# Reading an antibody interface on a Chryseobacterium tissue inhibitor of metalloproteinase

Target sequence: MKYLFLILFSAIGIQCTVKNETAYFDHRFVVIDAKIFKIEEKSNMIVYHFKNTKLAGIFASEKKCDQSLKSWKKIKLNKSYKLILSPMIIANTRASAFDITINGDFIWSSDMKEKYYDNCNNVCGNKIYEIK

Starting antibody Fv: VH: DVQLQESGPSLVKPSQTLSLTCSVTGDSITSREWSWIRKFPGNRLEYMGYVQRSGAVYYNPSLKSRISITRDTSKNQYYLDLNSVTTEDTATYYCANFLGEYWGQGTLVTVSA VL: DIVLTQSPATLSVTPGNSVSLSCRASQSIDDYLHWYQQKSHESPRLLIKYASTRLSGIPSRFRGRGRGTRFRLSINSVETEDFGMYFCQQLYTLPPTFGGGTKLEIK

A model of the two together, with the target as the first chain:
Amino acid sequence: MKYLFLILFSAIGIQCTVKNETAYFDHRFVVIDAKIFKIEEKSNMIVYHFKNTKLAGIFASEKKCDQSLKSWKKIKLNKSYKLILSPMIIANTRASAFDITINGDFIWSSDMKEKYYDNCNNVCGNKIYEIK
Amino acid sequence: DVQLQESGPSLVKPSQTLSLTCSVTGDSITSREWSWIRKFPGNRLEYMGYVQRSGAVYYNPSLKSRISITRDTSKNQYYLDLNSVTTEDTATYYCANFLGEYWGQGTLVTVSA
Amino acid sequence: DIVLTQSPATLSVTPGNSVSLSCRASQSIDDYLHWYQQKSHESPRLLIKYASTRLSGIPSRFRGRGRGTRFRLSINSVETEDFGMYFCQQLYTLPPTFGGGTKLEIK
């Protein structure tokens, strides 16, 4: 339910009511068309690496999630998708040194070239809701 | 309405592990970023870490070898474990969402022999 | 870490008068600063987010201003329920550090 609501809100809100006030909400997101070129399985998480001509990024998804929606499809390696990404909630990830981990396992650090995203709102475990 | 409540022991002995639970009602634990923050005697606040919506965790480097933050989505709870405590860990511990809009009531944990 | 310095440490005021509280950052944090109120035996209460945006339900006598390294919280015509501690917090980078606080007390 919430994933579908967020997807619809993103598609509609961009054209009609976007204001600078969205930069001050606790949840903002971007849609990036990119290829998933690396998938790493961690203990209870799956880490996805993606890229396009402008950037490379990383996000993680829990393996256990509600996958009851029939329109979700299995993610294929080296396939491009529209990713609905939540940037890190902090404004400047490069102003200090820090790491992101899952159960002690290293995922990303602030000195890496790839950009880290807190969430991908249309990915759940090994499945994605494709938007178009 | 979102509400948070801390629970756990009020007294912990040095060298033991401090373990706290935050129970969240009114929202799904997977829909927000959730923090642990502590307030020392003398009104100094320290940010300890937070769990992201994905389940990934940030820890303050000052605590990195001693701290663990986990969650249980089926119980709508998240947890703090702080290992090898000393008397300097005596503080009021708060759970809160990352942006600080909702806070638990706080729980005083005293570390004493 | 980004250090936030709050001044004064204590501010005594007669109800009805106006005050201004200061928070100074050790480096530019743009407008990524929150203001909290904390009364005795209570949890922090978020008043102002992102330097100037009041949360719903916060009285209009509370106003936040600032950008970069200098920030102020103004309280016009202080009321008796306003006495307590005030903290600033930066959310520019991790860890999201807090100031040392200003105690607002009755004169």
């Amino acid at each position: 339910m919430k994933y579908l609501f967020l997807i619809l809100f993103s598609a509609i809100g961009i054209q009609c009511t976007v204001k600078n006030e969205t930069a001050y909400f606790d949840h903002r997101f971007v849609v990036i068309d990119a290829k998933i070129f690396k998938i790493e399985e961690k203990s209870n998480m799956i880490v996805y690496h993606f890229k396009n001509t402008k950037l490379a990024g990383i996000f993680a998804s829990e393996k256990k999630c509600d996958q009851s929606l029939k329109s979700w499809k299995k993610i294929k390696l080296n396939k491009s998708y529209k990713l609905i990404l939540s940037p890190m909630i902090i404004a400047n990830t490069r102003a200090s040194a820090f790491d992101i981990t899952i159960n002690g396992d290293f995922i990303w650090s602030s000195d890496m070239k790839e950009k880290y995203y807190d969430n991908c709102n249309n990915v759940c475990g090994n499945k994605i809701y494709e938007i178009k | 309405d979102v509400q948070l409540q801390e629970s756990g022991p009020s007294l912990v002995k040095p060298s033991q592990t401090l373990s706290l639970t935050c129970s969240v009602t009114g929202d799904s634990i997977t829909s927000r970023e959730w923090s642990w923050i502590r307030k020392f005697p003398g009104n100094r606040l320290e940010y300890m870490g937070y769990v992201q919506r994905s389940g990934a965790v940030y820890y303050n480097p000052s605590l990195k070898s001693r701290i663990s933050i986990t969650r249980d989505t089926s119980k709508n709870q998240y947890y703090l474990d702080l290992n090898s405590v000393t008397t300097e860990d005596t503080a009021t511990y708060y759970c809160a969402n990352f942006l600080g809009e909702y806070w638990g009531q706080g729980t005083l944990v005293t570390v004493s022999a | 870490d980004i250090v936030l310095t709050q001044s004064p440490a204590t501010l005594s005021v007669t109800p009805g008068n106006s005050v201004s509280l200061s928070c100074r950052a050790s480096q530019s944090i743009d407008d990524y600063l929150h203001w909290y109120q904390q009364k005795s035996h209570e949890s922090p209460r978020l008043l102002i987010k992102y330097a100037s945006t009041r949360l719903s339900g916060i009285p209009s006598r509370f106003r936040g201003r600032g950008r970069g390294t200098r920030f102020r919280l103004s309280i016009n015509s202080v009321e008796t329920e306003d006495f307590g501690m005030y903290f600033c917090q930066q959310l520019y980078t991790l860890p999201p550090t807090f100031g040392g606080g200003t105690k607002l007390e009755i004169k």

The target is a tissue inhibitor of metalloproteinase from Chryseobacterium. The antibody's heavy chain meets strands carrying S86, T101, Y116 and D118, while the light chain and CDR-H3 meet a loop running from M88 to F98.

Antibody residues carry H: or L: for their chain, target residues have no prefix, and numbering is sequential along each chain. All structures and outcomes here are computed, not measured. Each variant is compared with the parent sequence, the best design so far, and only mutations described as kept carry forward.

## The heavy-chain loops and the light-chain flank

What do H:E33S and L:T93S do together?

Prediction: The variant ranks lower. In the parent, H:E33 sits near the like-charged D118, and L:T93 hydrogen-bonds to S96 and the N92 backbone while touching A95. The variant cannot be placed reliably, so its contacts offer no explanation.

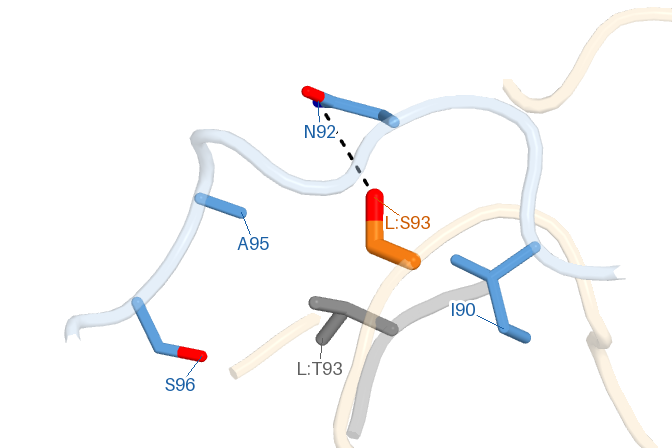
L:T93S beside N92, A95 and S96, with the old side chain gray, the new one orange and target residues blue. These views use one predicted model apiece and draw its polar contacts as dashes; the description keeps to bonds found in a majority of the models.

How about H:Y58F with L:D31K?

Prediction: Predicted affinity rises, and both mutations are kept. Either ring at H:58 rests against F98, and neither residue at L:31 makes a lasting contact. CDR-L3 gains packing against A95 and S96, but this pair cannot show which mutation is responsible.

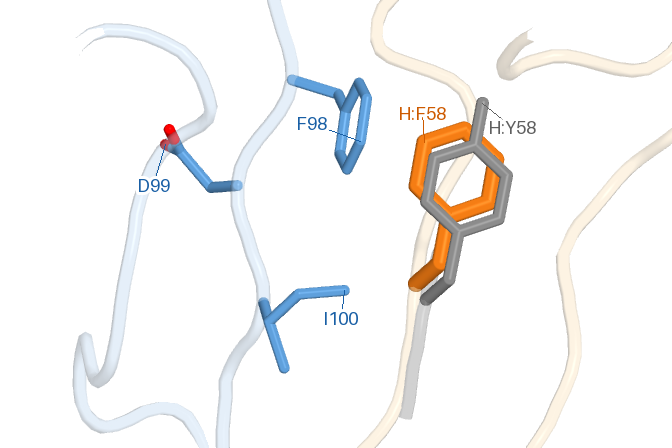
H:Y58F beside F98, D99 and I100.

What follows from H:L99F and H:E101D in CDR-H3?

Prediction: The modelled interaction gets weaker. H:99 trades contact with D26 for F25 and still touches I89, while the shorter acid at H:101 no longer approaches D26. These changes look harmless and do not explain the decline.

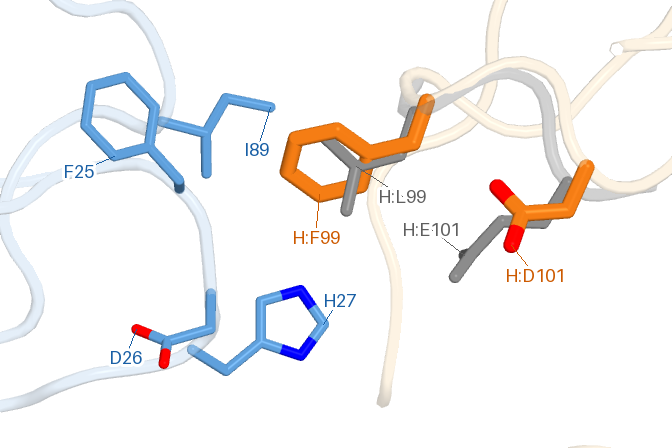
H:L99F and H:E101D near F25, D26 and I89.

Where does H:S28L with H:S54G rank?

Prediction: It ranks higher, and both mutations are kept. H:28 makes no steady contact before or after. At H:54, serine's hydrogen bond to the D118 backbone becomes a bond between backbones. Glycine's flexibility may suit this approach, though its effect is not isolated.

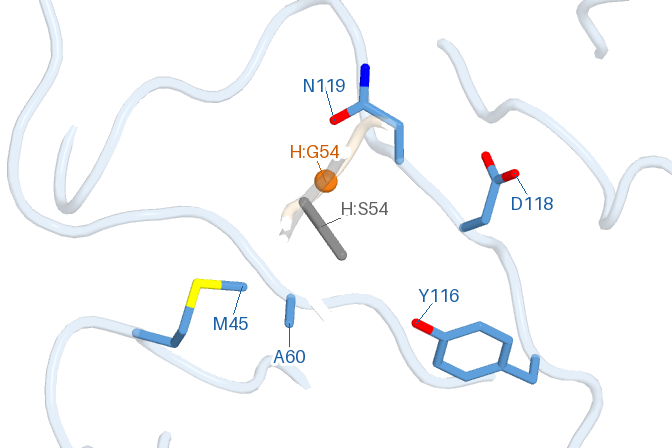
H:S54G near Y116, D118 and N119.

What if H:F58Y restores the hydroxyl?

Prediction: The ranking is about the same. Both rings lie against F98, although contacts with H27 and D26 disappear elsewhere. The hydroxyl seems unimportant, which hints that L:D31K contributed to the earlier gain.

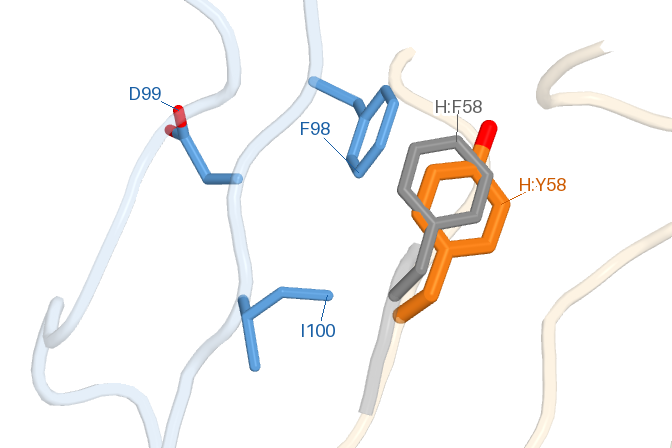
H:F58Y beside F98, D99 and I100.

What happens when H:E33R and H:R53T relocate an arginine?

Prediction: Predicted affinity falls. The parent's H:R53 forms a salt bridge with D118, hydrogen-bonds to S86 and lies against H27 and N119, whereas threonine only grazes the surface. H:R33 makes its own salt bridge to D118, but that apparently cannot replace the original network.

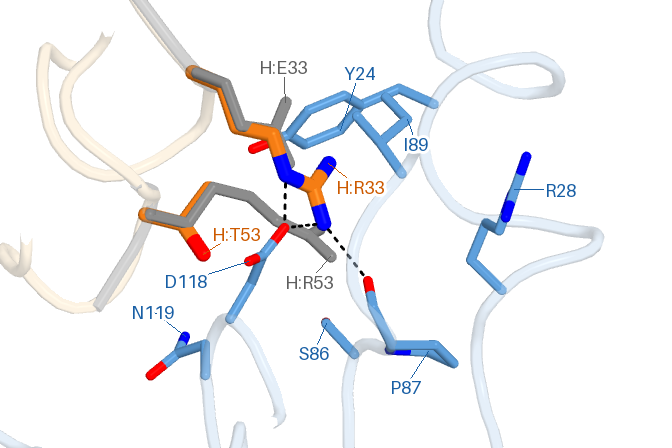
H:E33R and H:R53T among S86, P87, I89, D118 and N119.

How does H:R32L in CDR-H1 fare?

Prediction: The modelled interaction is essentially unchanged. Arginine's hydrogen bond to N20 is lost and leucine merely brushes A23 and H27, so that bond appears dispensable.

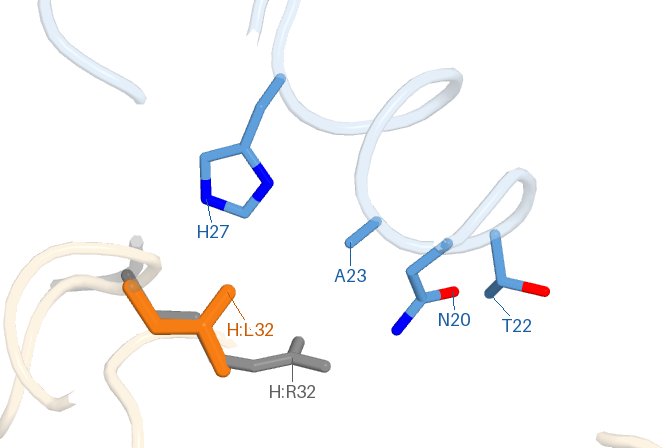
H:R32L near N20, A23 and H27.

## The N92 loop and the D118 patch

What does L:T93L do in CDR-L3?

Prediction: This variant ranks lower. Leucine still touches A95 but has no hydroxyl to bond with S96 or the N92 backbone, and neighbouring L:Y92 loses its contacts with A91. The loop seems to prefer a small polar partner here.

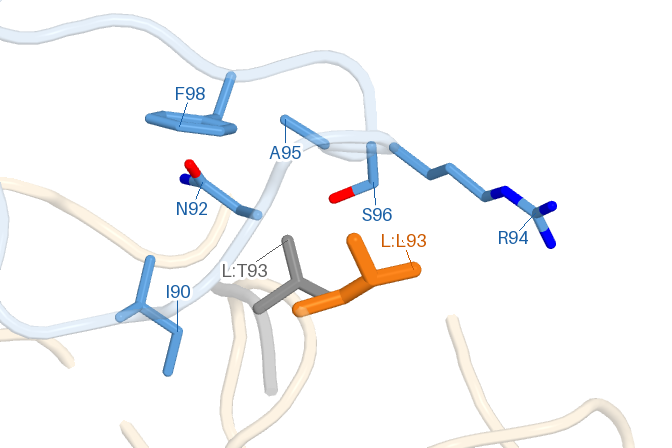
L:T93L beside N92, A95 and S96.

And H:R53Y combined with L:T93R?

Prediction: Predicted affinity falls sharply. The mutations replace both the arginine that pairs with D118 and the threonine that bonds to N92 and S96. Disrupting both polar sites is a plausible cause, but the variant has no dependable pose to confirm it.

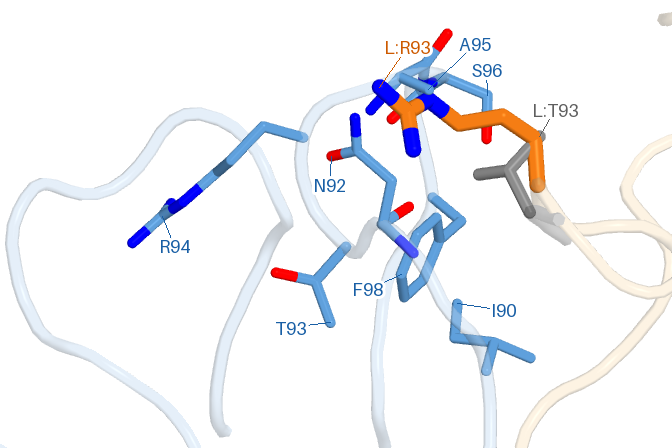
L:T93R, laid onto the parent's pose, near N92, A95 and S96.

What comes of H:E33Q, which exchanges an acid for an amide?

Prediction: The modelled interaction gets stronger, and the mutation is kept. Glutamate hydrogen-bonds to H27 but holds a negative charge near D118. Glutamine bonds to D118 instead and stays against I89, which H:Y50 now also touches. Turning repulsion into a hydrogen bond probably outweighs the lost bonds, including one from H:Q52 to Y116.

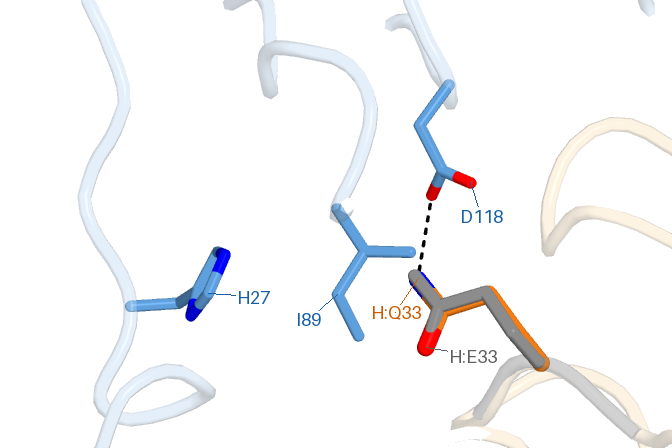
H:E33Q among H27, I89 and D118.

How does this parent respond to H:Q52A with L:K31D?

Prediction: The variant ranks far lower. H:Q52 nestles against Y116 and D118, whereas alanine scarcely reaches D118, and H:Q33 loses its bond there too. L:31 still has no steady contact, so any part it plays is not visible at the interface.

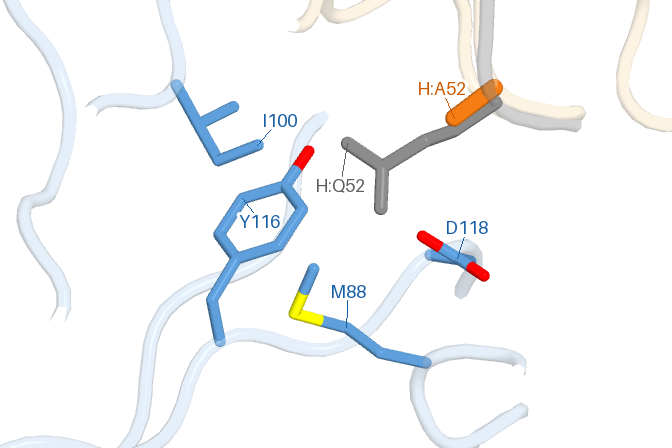
H:Q52A near I100, Y116 and D118.

What about H:F58I with L:Y92F?

Prediction: Predicted affinity holds roughly level. Isoleucine touches M88 and I100 as well as F98. Phenylalanine at L:92 keeps the backbone bond to N92 but loses tyrosine's other hydrogen bonds, and L:T93 lets go of S96. Gains and losses may cancel, or both may be small.

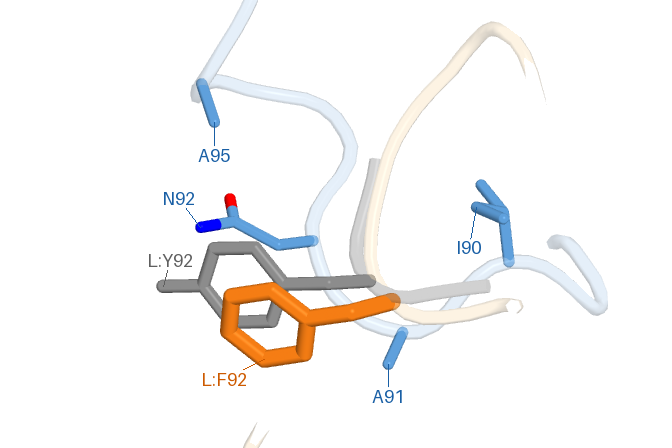
L:Y92F beside A91, N92 and A95.

## CDR-H2 and neighbouring CDR-H1

What if H:Q52A is paired with H:F58Y?

Prediction: The modelled interaction weakens. Tyrosine maintains the contact with F98, but alanine hardly meets Y116 and D118, and H:R53 loses its bond to S86. Since H:F58Y alone is neutral in an earlier parent, suspicion falls on H:Q52A.

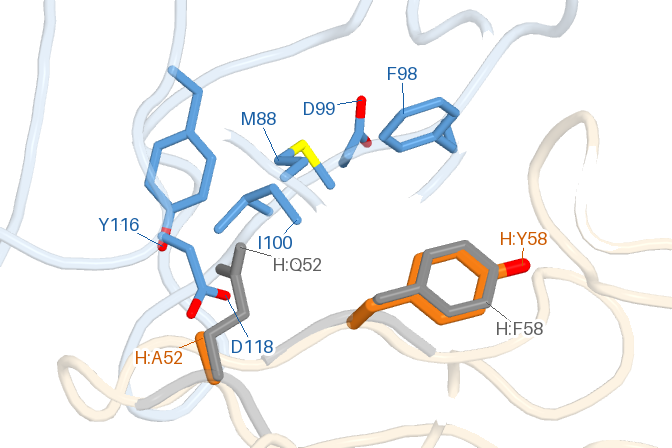
H:Q52A and H:F58Y near F98, I100, Y116 and D118.

How does H:R32L behave in the current parent sequence?

Prediction: The ranking hardly moves. Neither arginine nor leucine holds a target contact here, consistent with a tolerant position at the edge of the site.

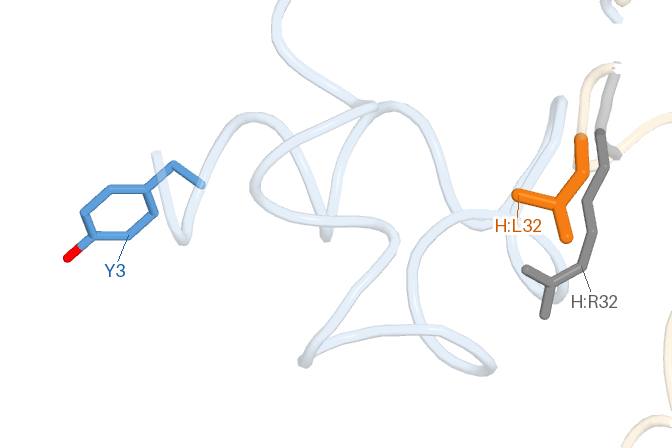
H:R32L with target residue Y3.

What does H:Q52A do alone?

Prediction: Predicted affinity falls. Packing against Y116 and D118 mostly vanishes and H:Y50 leaves I89, and new contacts elsewhere apparently do not compensate. The drop is larger when L:K31D accompanies this mutation, suggesting that L:K31 helps, perhaps through longer-range electrostatics.

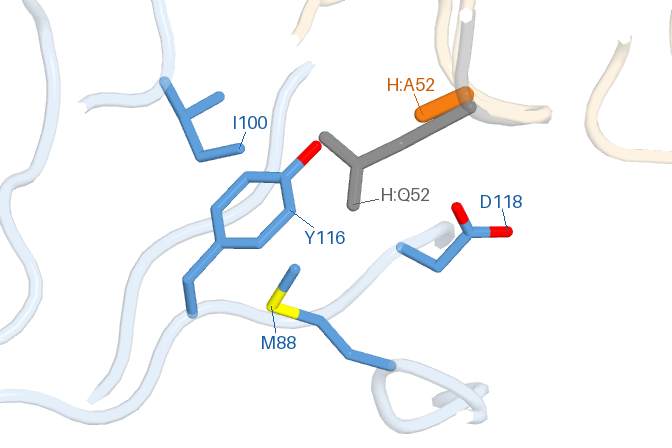
H:Q52A beside M88, Y116 and D118.

## The hydrophobic stretch around I89 and I90

What is the effect of L:L94V?

Prediction: It ranks lower. Valine retains leucine's contacts with I90 and F98 and its backbone bond to S96, while L:T93 loses packing against S96. The shorter, beta-branched side chain may fit less snugly, but the contacts explain little.

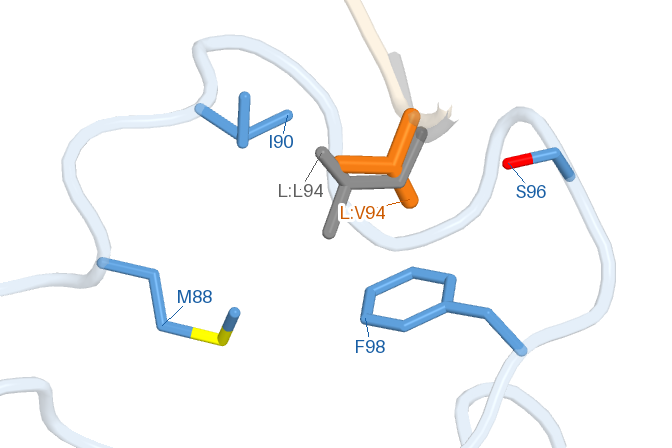
L:L94V among I90, S96 and F98.

How do H:Y50A and H:E101D fare together?

Prediction: The modelled interaction gets weaker. Alanine gives up tyrosine's contact with I89, H:Q33 also leaves I89, and H:R53 loses its bond to S86. Neither acid at H:101 has a steady contact, so the missing ring is the likelier cause, though H:E101D is never tested alone.

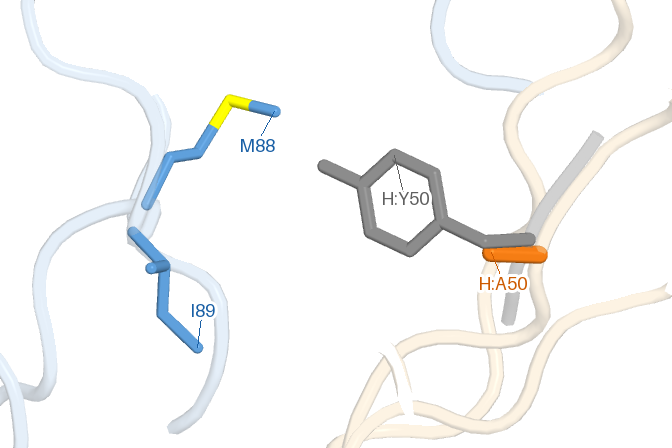
H:Y50A beside M88 and I89.

## The whole interface

The best design carries H:S28L, H:E33Q, H:S54G, H:Y58F and L:D31K, and its predicted affinity is far above that of the start.

Final sequence: VH: DVQLQESGPSLVKPSQTLSLTCSVTGDLITSRQWSWIRKFPGNRLEYMGYVQRGGAVFYNPSLKSRISITRDTSKNQYYLDLNSVTTEDTATYYCANFLGEYWGQGTLVTVSA VL: DIVLTQSPATLSVTPGNSVSLSCRASQSIDKYLHWYQQKSHESPRLLIKYASTRLSGIPSRFRGRGRGTRFRLSINSVETEDFGMYFCQQLYTLPPTFGGGTKLEIK

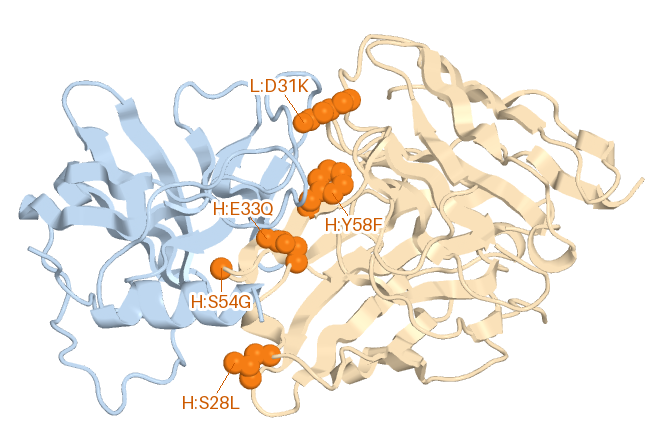
The final complex, with the target pale blue, the antibody pale orange and side chains that differ from the start as orange spheres.

Around D118, the predictions favor a neutral amide at H:33, glutamine at H:52 to reach Y116, and arginine at H:53 for the salt bridge. Glycine fits at H:54, although the evidence for H:53 and H:54 comes from paired mutations.

Along the M88 to F98 loop, they favor tyrosine at H:50 against I89, hydrogen-bonding threonine at L:93, and leucine at L:94 against I90 and F98. Lysine appears preferable to aspartate at L:31. H:32 tolerates leucine, and H:58 accepts either ring tried. The things to avoid are an acid facing D118, truncation at H:50 or H:52, a bulky replacement for L:T93, and a shorter side chain at L:94.